Nanobody substitutions at the surface of a DUF3775 protein

The target was a DUF3775 domain-containing protein from Pseudomonadota.

Target sequence: MLDISNAKIAQVIMLSREGKMAEGQLHGFIANLNEDEQASLVAVMWIGREDFDPEDLAEAKRTALAEASAPTEEYLSNQPLLADYLESGLDALGVDVTEAEADVMRR

Starting nanobody, the first reference: QLQLVESGGGLVQAGGSLRLSCTASGSHAEIGWFRQGPGKEREFVAVIAISLGSTYYVDSVKGRFTISRDNAKNTLYLQMNSLKSEDTAVYYCAAIRRGGRAYYDYWGKGTRVTVSS

Predicted starting complex, target first:
Amino acid sequence: MLDISNAKIAQVIMLSREGKMAEGQLHGFIANLNEDEQASLVAVMWIGREDFDPEDLAEAKRTALAEASAPTEEYLSNQPLLADYLESGLDALGVDVTEAEADVMRR
Amino acid sequence: QLQLVESGGGLVQAGGSLRLSCTASGSHAEIGWFRQGPGKEREFVAVIAISLGSTYYVDSVKGRFTISRDNAKNTLYLQMNSLKSEDTAVYYCAAIRRGGRAYYDYWGKGTRVTVSS
Repeated sequence: MLDISNAKIAQVIMLSREGKMAEGQLHGFIANLNEDEQASLVAVMWIGREDFDPEDLAEAKRTALAEASAPTEEYLSNQPLLADYLESGLDALGVDVTEAEADVMRR
Repeated sequence: QLQLVESGGGLVQAGGSLRLSCTASGSHAEIGWFRQGPGKEREFVAVIAISLGSTYYVDSVKGRFTISRDNAKNTLYLQMNSLKSEDTAVYYCAAIRRGGRAYYDYWGKGTRVTVSS
């Protein structure tokens, strides 16, 4: 269902938690994702924010594609709670967040 | 439509405390505080996720300010302790509507806080 790997989502989480030091890296990382990856990333964030139930992932992804009024990297980089929402969204989707983050650290 | 009304601003001596309130009428996903000091751009202060309860603060207020929410009253609070002259600003409550890609969609009119030395 997700068009983005768990490792890429975990990377966004880690960059977001580094705050101002990684602002440019976070922005660039999201900007280099393809459109489907970006839509999945936004959808996971919205599920964590409880705008959508996890069962409605397909609808969330479709909405993210349809409502791309601003570049995704601008939208997501301005979310102070981005990491918390992404972790909560992955958890709601049944993804082991700790394992995904550990995989990113080993790379 | 979401409406936000701030209260609790005033004049306070440096080192003092104030508690700001924001009453919201309507559903929202996230709500927080911003401020605009004299001659400065509006800046983020603190935010709380409604469902998660997670909070985030700008570095300059960490340890001094506490954001909290009374869900029964649909009211957001900002407890400001150890106030400094640099905290002088108009404080705004702002909220994100559930769904959509809007950043902060709704803003209150603001409440003024003046910290005197």

All structures and changes in binding were predicted by computation, not measured.

Trial 1. For the variant with Y to S at binder position 103, predicted affinity stayed about level with the reference. The tyrosine had rested against target N78, whereas serine found no lasting partner, and binder R101 gained a backbone hydrogen bond to target E67. The ring's contact appeared dispensable or compensated, and Y103 was retained.

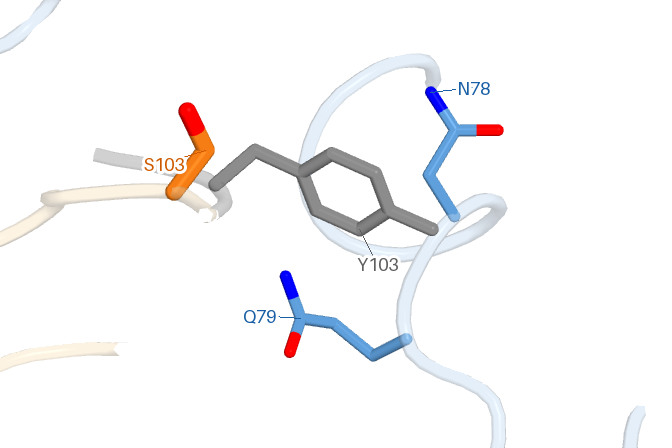
Y to S at position 103 near target N78 and Q79, with the old side chain gray, the new one orange and target residues blue. In every panel, a dashed line is a polar contact in that particular model; the discussion ignores those that don't recur across predictions.

Trial 2. S to R at position 51 was judged about neutral for predicted binding. Serine had hydrogen-bonded to E50 in a target loop, and arginine formed a salt bridge with the same residue. Trading one polar interaction for another apparently brought no net benefit, and S51 stayed.

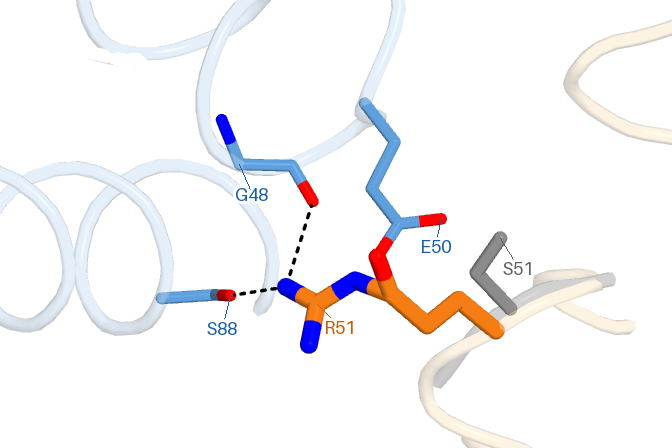
S to R at position 51, with target G48, E50 and S88.

Trial 3. As a result of R to P at position 101, computed affinity decreased. Arginine had lain against target W46, E67, A68 and Y75 and hydrogen-bonded to T72. The variant could not be placed reliably and was set aside. Proline restricts the backbone and lacks an amide hydrogen, either of which may have disturbed this binder loop.

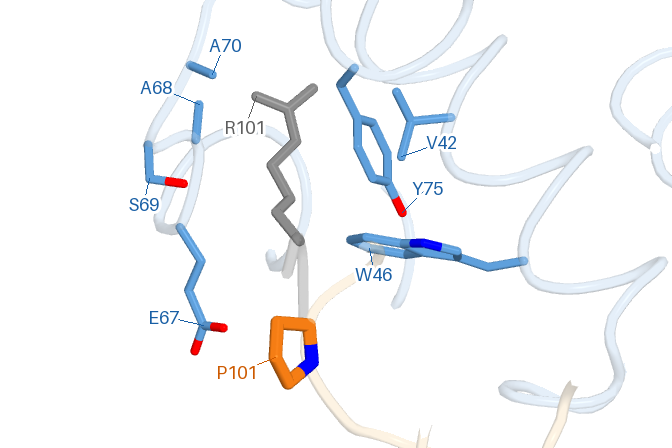
R to P at position 101, with target residues including W46, E67, A68 and Y75.

Trial 4. Combining A to R at position 29 with S to M at position 51 left predicted affinity essentially as it was. The arginine kept alanine's contact with target R49, reached E50 and formed a salt bridge with D51. The methionine still touched target E50 but lost serine's hydrogen bond. A gain and a loss may have cancelled, and neither substitution was kept.

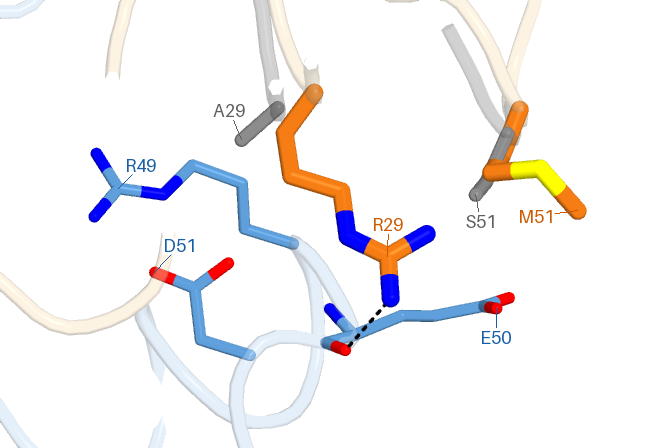
A to R at position 29 and S to M at position 51, with target R49, E50 and D51.

Trial 5. The binder with A to G at position 49 was expected to bind less avidly than the reference. Alanine's methyl group had sat against Y85 on a target helix, and the glycine variant had no dependable binding geometry. Removing that small nonpolar contact, or loosening the backbone, was a plausible cause. A49 remained.

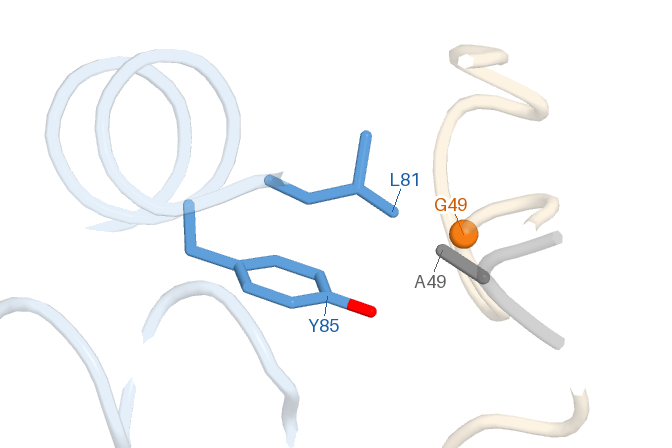
A to G at position 49, with target L81 and Y85.

Trial 6. For the variant with G to N at position 99, modelled affinity stayed roughly level. Glycine's backbone hydrogen bond to target D51 gave way to glancing contacts with D51, F52 and E67. That bond alone therefore seemed inessential, and the reference was unchanged.

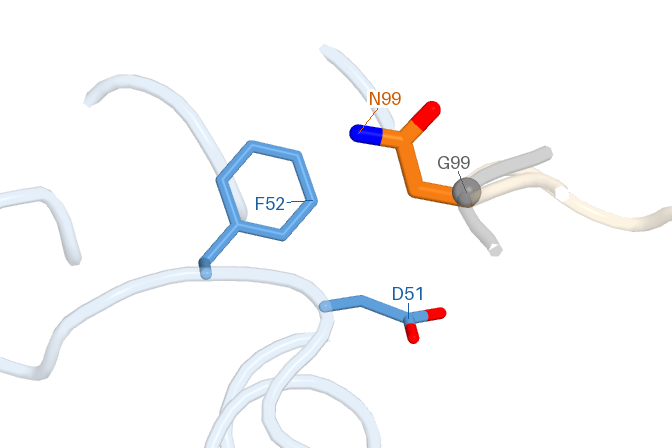
G to N at position 99, with target D51 and F52.

Trial 7. E to D at position 30 counted as a loss for predicted binding. Glutamate had touched target L81 and hydrogen-bonded to Y85, while the variant's position on the target was uncertain. Aspartate has the same charge on a chain shorter by one methylene, which suggested that reach mattered. E30 was kept.

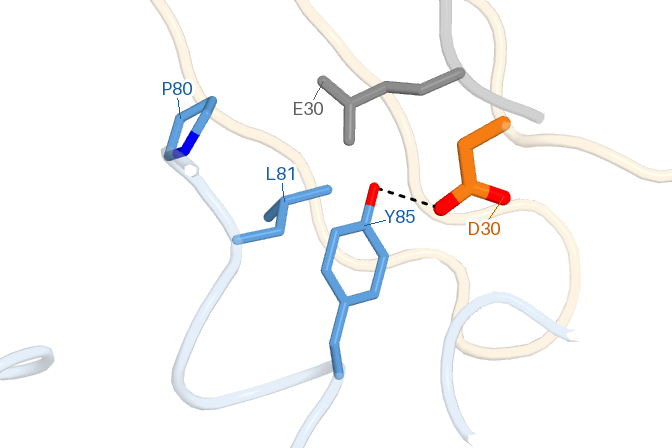
E to D at position 30, with target P80, L81 and Y85.

Trial 8. With L to Y at position 52, computed affinity decreased. Leucine had fitted against the helical surface formed by target D84, Y85 and S88. No reliable arrangement emerged for tyrosine, whose longer, rigid side chain may have suited that surface poorly. L52 stayed.

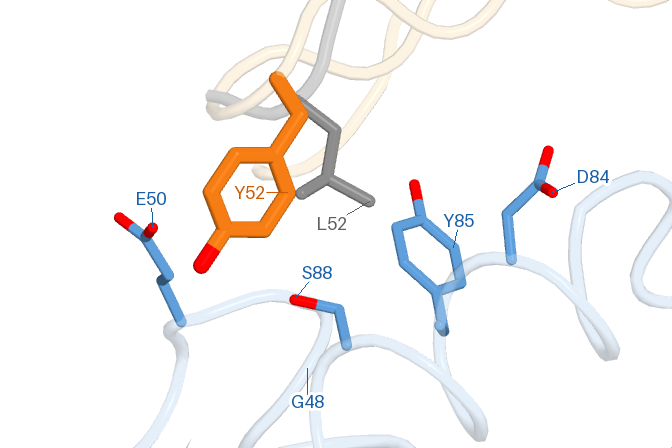
L to Y at position 52, laid onto the reference pose, with target residues including D84, Y85 and S88.

Trial 9. Y to D at position 56 left predicted affinity much as it was. Aspartate preserved the contact with target P80, and binder I96 came against target R49. An aromatic ring did not seem necessary here, but the substitution offered no advantage and was not adopted.

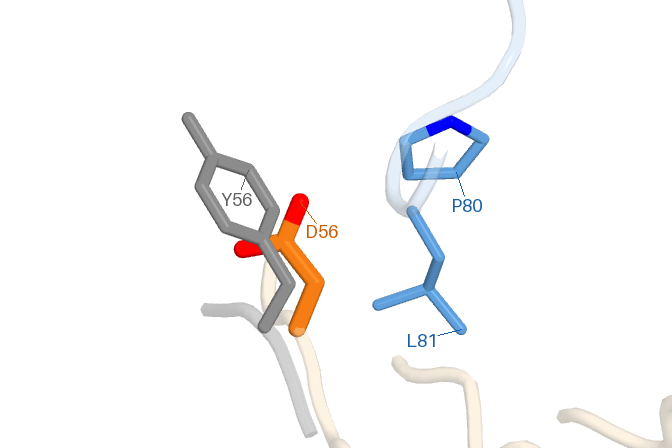
Y to D at position 56, with target P80 and L81.

Trial 10. The binder with I to V at position 48 and L to R at position 52 was expected to bind less avidly than the reference. The isoleucine had only grazed target L81, whereas the leucine had engaged D84, Y85 and S88. The variant could not be positioned with confidence and was dropped. Losing leucine's fit was a plausible cause, although the substitutions were not tested separately.

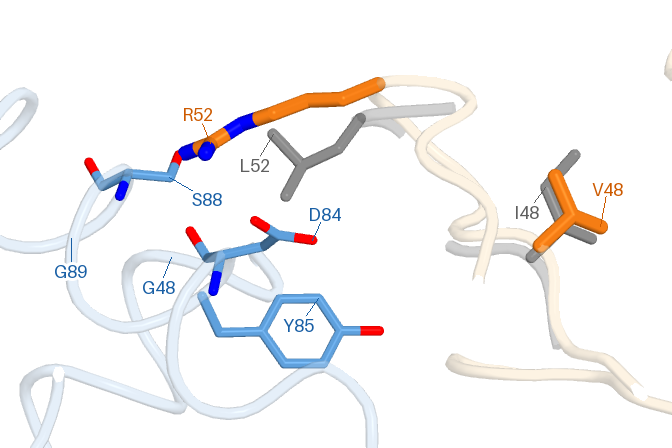
I to V at position 48 and L to R at position 52, laid onto the reference pose, with target residues including D84, Y85 and S88.

Trial 11. For the variant with A to T at position 29, predicted affinity rose. Threonine maintained the contact with target R49 and also touched and hydrogen-bonded to D51. Elsewhere, binder I96 settled against target R49, and binder R98 against target D51. A compact side chain bearing a hydroxyl probably suited the edge of this acidic loop. The variant became the reference.

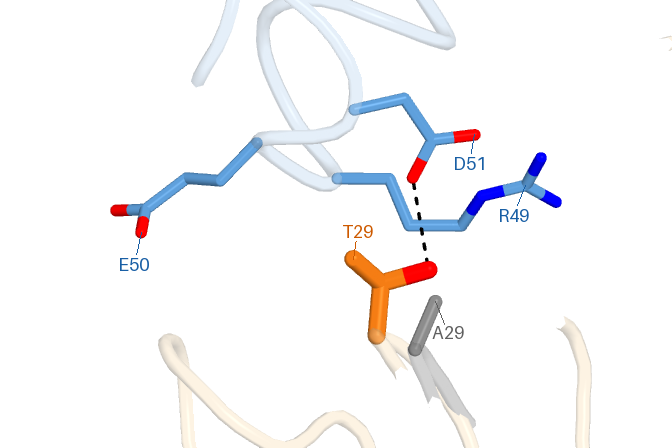
A to T at position 29, with target R49, E50 and D51.

Trial 12. R to S at position 101 was about neutral for modelled binding. In the new reference, arginine had contacted target W46, E67 and A68, with hydrogen bonds to T72 and the backbone of A64, E67 and A70. Serine instead made backbone hydrogen bonds with target R49 and Y75. This alternative arrangement may have compensated for the missing side chain, but it was not carried forward.

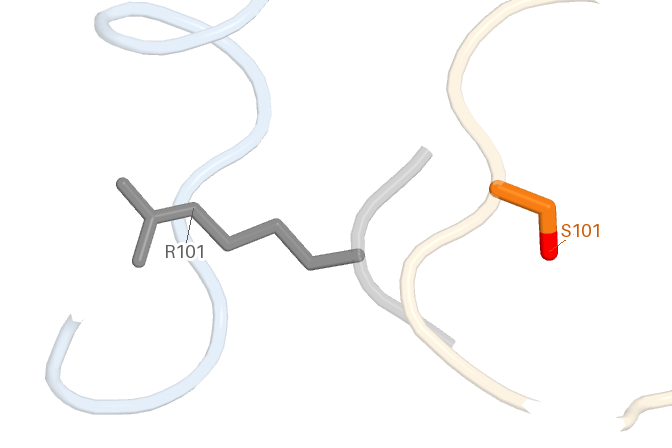
R to S at position 101, with the earlier binder laid onto the new pose and no target residue near enough to be drawn.

Trial 13. As a result of E to L at position 30 and G to Y at position 99, computed affinity decreased sharply. The glutamate had touched and hydrogen-bonded to target Y85, and the glycine backbone had bonded to target D51. The variant gave no trustworthy pose and was discarded. Leucine could not reproduce the carboxylate's bond, and tyrosine may have crowded the loop, so either could have contributed.

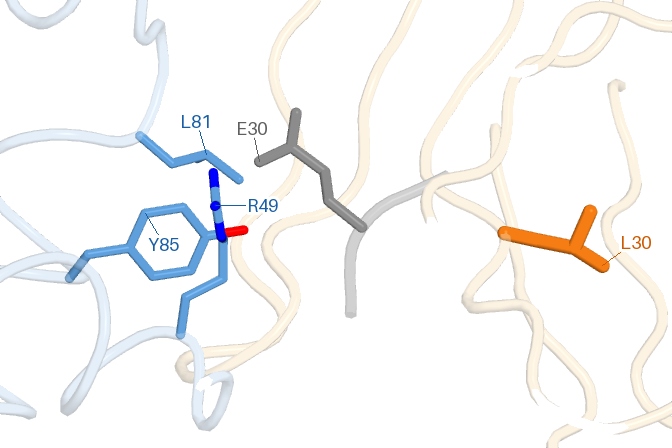
E to L at position 30, laid onto the reference pose, with target R49, L81 and Y85.

Trial 14. E to I at position 30 greatly weakened predicted affinity. Isoleucine's side chain could not replace the hydrogen bond to target Y85, and the complex was poorly defined. Together with the aspartate result, this suggested a need for both glutamate's polar end and its length. E30 was again retained.

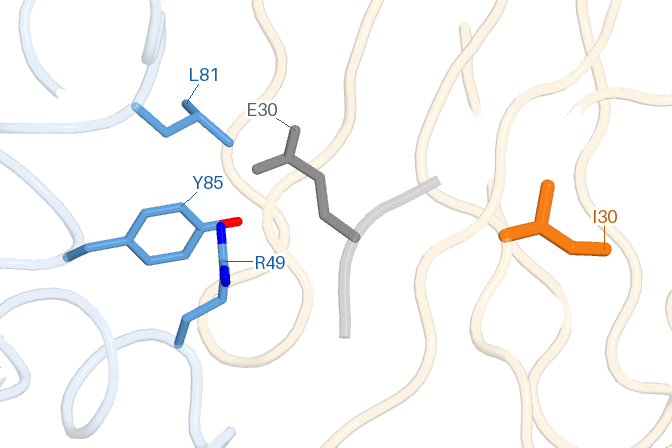
E to I at position 30, laid onto the reference pose, with target R49, L81 and Y85.

Trial 15. The binder with A to Y at position 102 was expected to bind far more avidly than the reference. Alanine had scarcely reached target Y75. Tyrosine lay against target W46, A64, E67, A68 and Y75 and hydrogen-bonded to the backbone of A64. Its ring probably filled a partly aromatic hollow among the helices, with the hydroxyl providing a polar anchor. This variant, carrying T29 and Y102, became the reference.

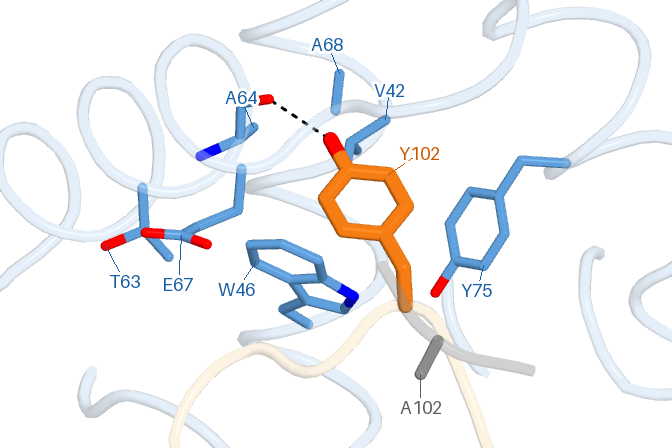
A to Y at position 102, with target residues including W46, A64, E67, A68 and Y75.

Trial 16. For the variant with A to V at position 49 and T to I at position 55, predicted affinity fell steeply. The alanine had abutted target Y85, while the threonine had only brushed target L81. No convincing placement was obtained, and both substitutions were dropped. Valine may have been too bulky beside target Y85, although an effect of the isoleucine could not be excluded.

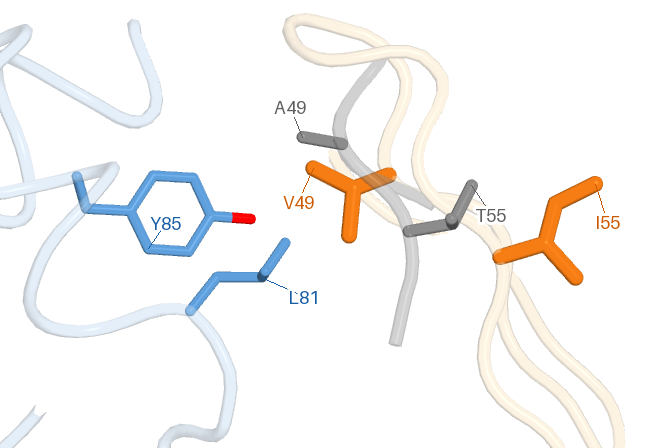
A to V at position 49 and T to I at position 55, with target L81 and Y85.

Trial 17. G to K at position 99 with G to F at position 100 counted as a heavy loss for modelled binding. Both glycines had made backbone hydrogen bonds to target D51, which lysine merely skimmed, and phenylalanine found no stable contact. Binder R101 gained interactions with target W46, E67 and Y75, but binder Y102 lost its packing against target A64. The larger residues probably reshaped a loop that had relied on glycine's flexibility. Neither was kept.

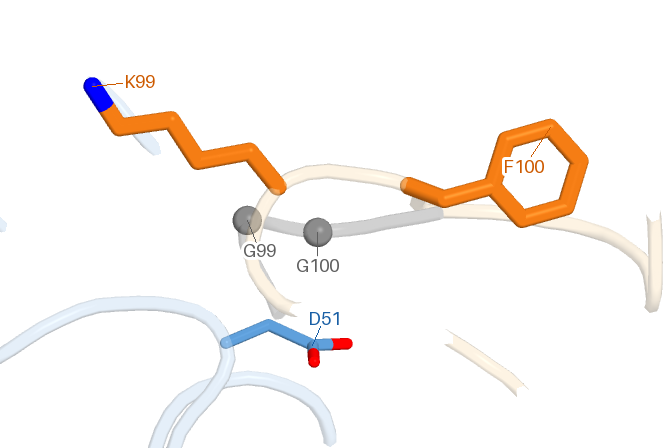
G to K at position 99 and G to F at position 100 near target D51, with the earlier binder laid onto the new pose.

Trial 18. Following R to S at position 97 and R to L at position 101, computed affinity increased. Position 97 made only marginal contact with target D51 before and after. Leucine kept its predecessor's backbone hydrogen bond to target R49, added another to Y75, and nestled against W46, D51 and F52. Binder R98 bonded to the backbone of target D51, while binder G99 and G100 lost their bonds to that residue, and binder Y102 reached target V42. Burial of leucine beside aromatic rings was a plausible explanation, but this trial did not separate the substitutions. Both entered the reference.

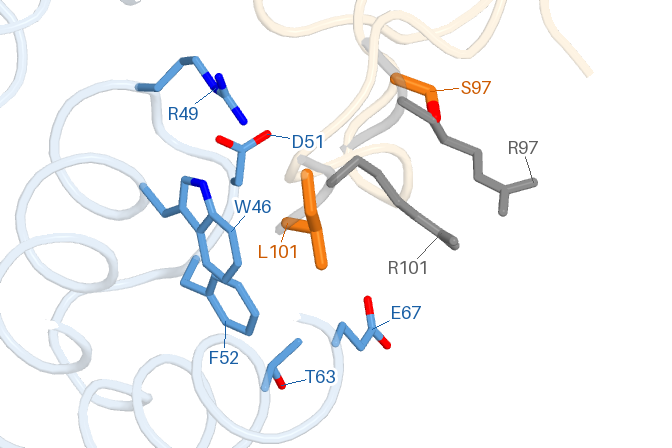
R to S at position 97 and R to L at position 101, with target residues including W46, R49, D51 and F52.

Trial 19. L to T at position 101 severely weakened predicted affinity. Threonine kept only the backbone hydrogen bond to target R49. Binder G99 and G100 regained their bonds to target D51, while the newly acquired contacts of binder R98 and Y102 disappeared. Since binder S97 was unchanged, the comparison suggested that leucine's larger nonpolar side chain supported the more favorable loop arrangement. L101 was retained.

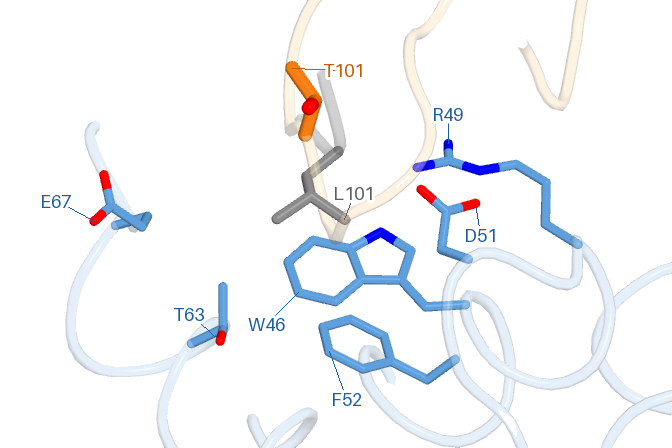
L to T at position 101, with target residues including W46, R49, D51 and F52.

The best design overall came from trial 18 and was predicted, with a confidently modelled interface, to bind far better than the starting nanobody. It carried A to T at position 29, R to S at position 97, R to L at position 101 and A to Y at position 102.

Final sequence: QLQLVESGGGLVQAGGSLRLSCTASGSHTEIGWFRQGPGKEREFVAVIAISLGSTYYVDSVKGRFTISRDNAKNTLYLQMNSLKSEDTAVYYCAAISRGGLYYYDYWGKGTRVTVSS

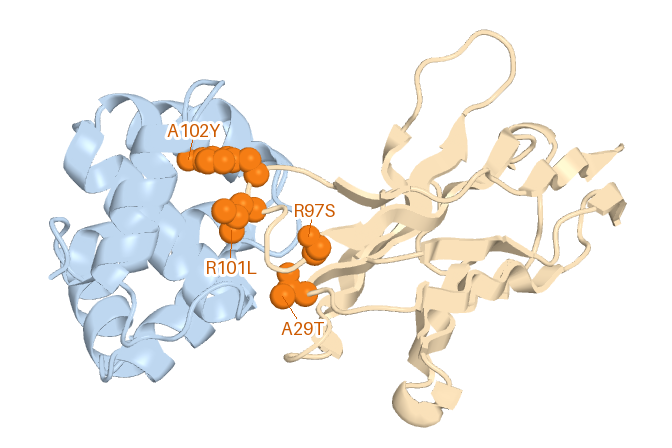
The whole final complex, with the target pale blue, the binder pale orange and side chains differing from the start shown as orange spheres.

Taken together, the predictions favored a binder that covered the target's aromatic patch around W46, F52 and Y75. Tyrosine at binder position 102 gave the largest improvement, and leucine at 101 was much preferred to threonine beside it. At the target's acidic loop, they favored a small hydrogen-bonding threonine at binder position 29, accompanied in the final model by binder R98 against target D51 and D53. Around target Y85, they favored glutamate's reach and polarity at binder position 30, a small alanine at 49 and an aliphatic leucine at 52. Binder positions 51, 56 and 103 tolerated the substitutions tried, and new salt bridges from 29 or 51 brought no evident gain. The predictions argued against shorter or nonpolar residues at 30, glycine at 49, tyrosine at 52 and proline at 101. On the less certain evidence of paired substitutions, they also disfavored valine at 49, arginine at 52 and bulky replacements for both glycines at 99 and 100.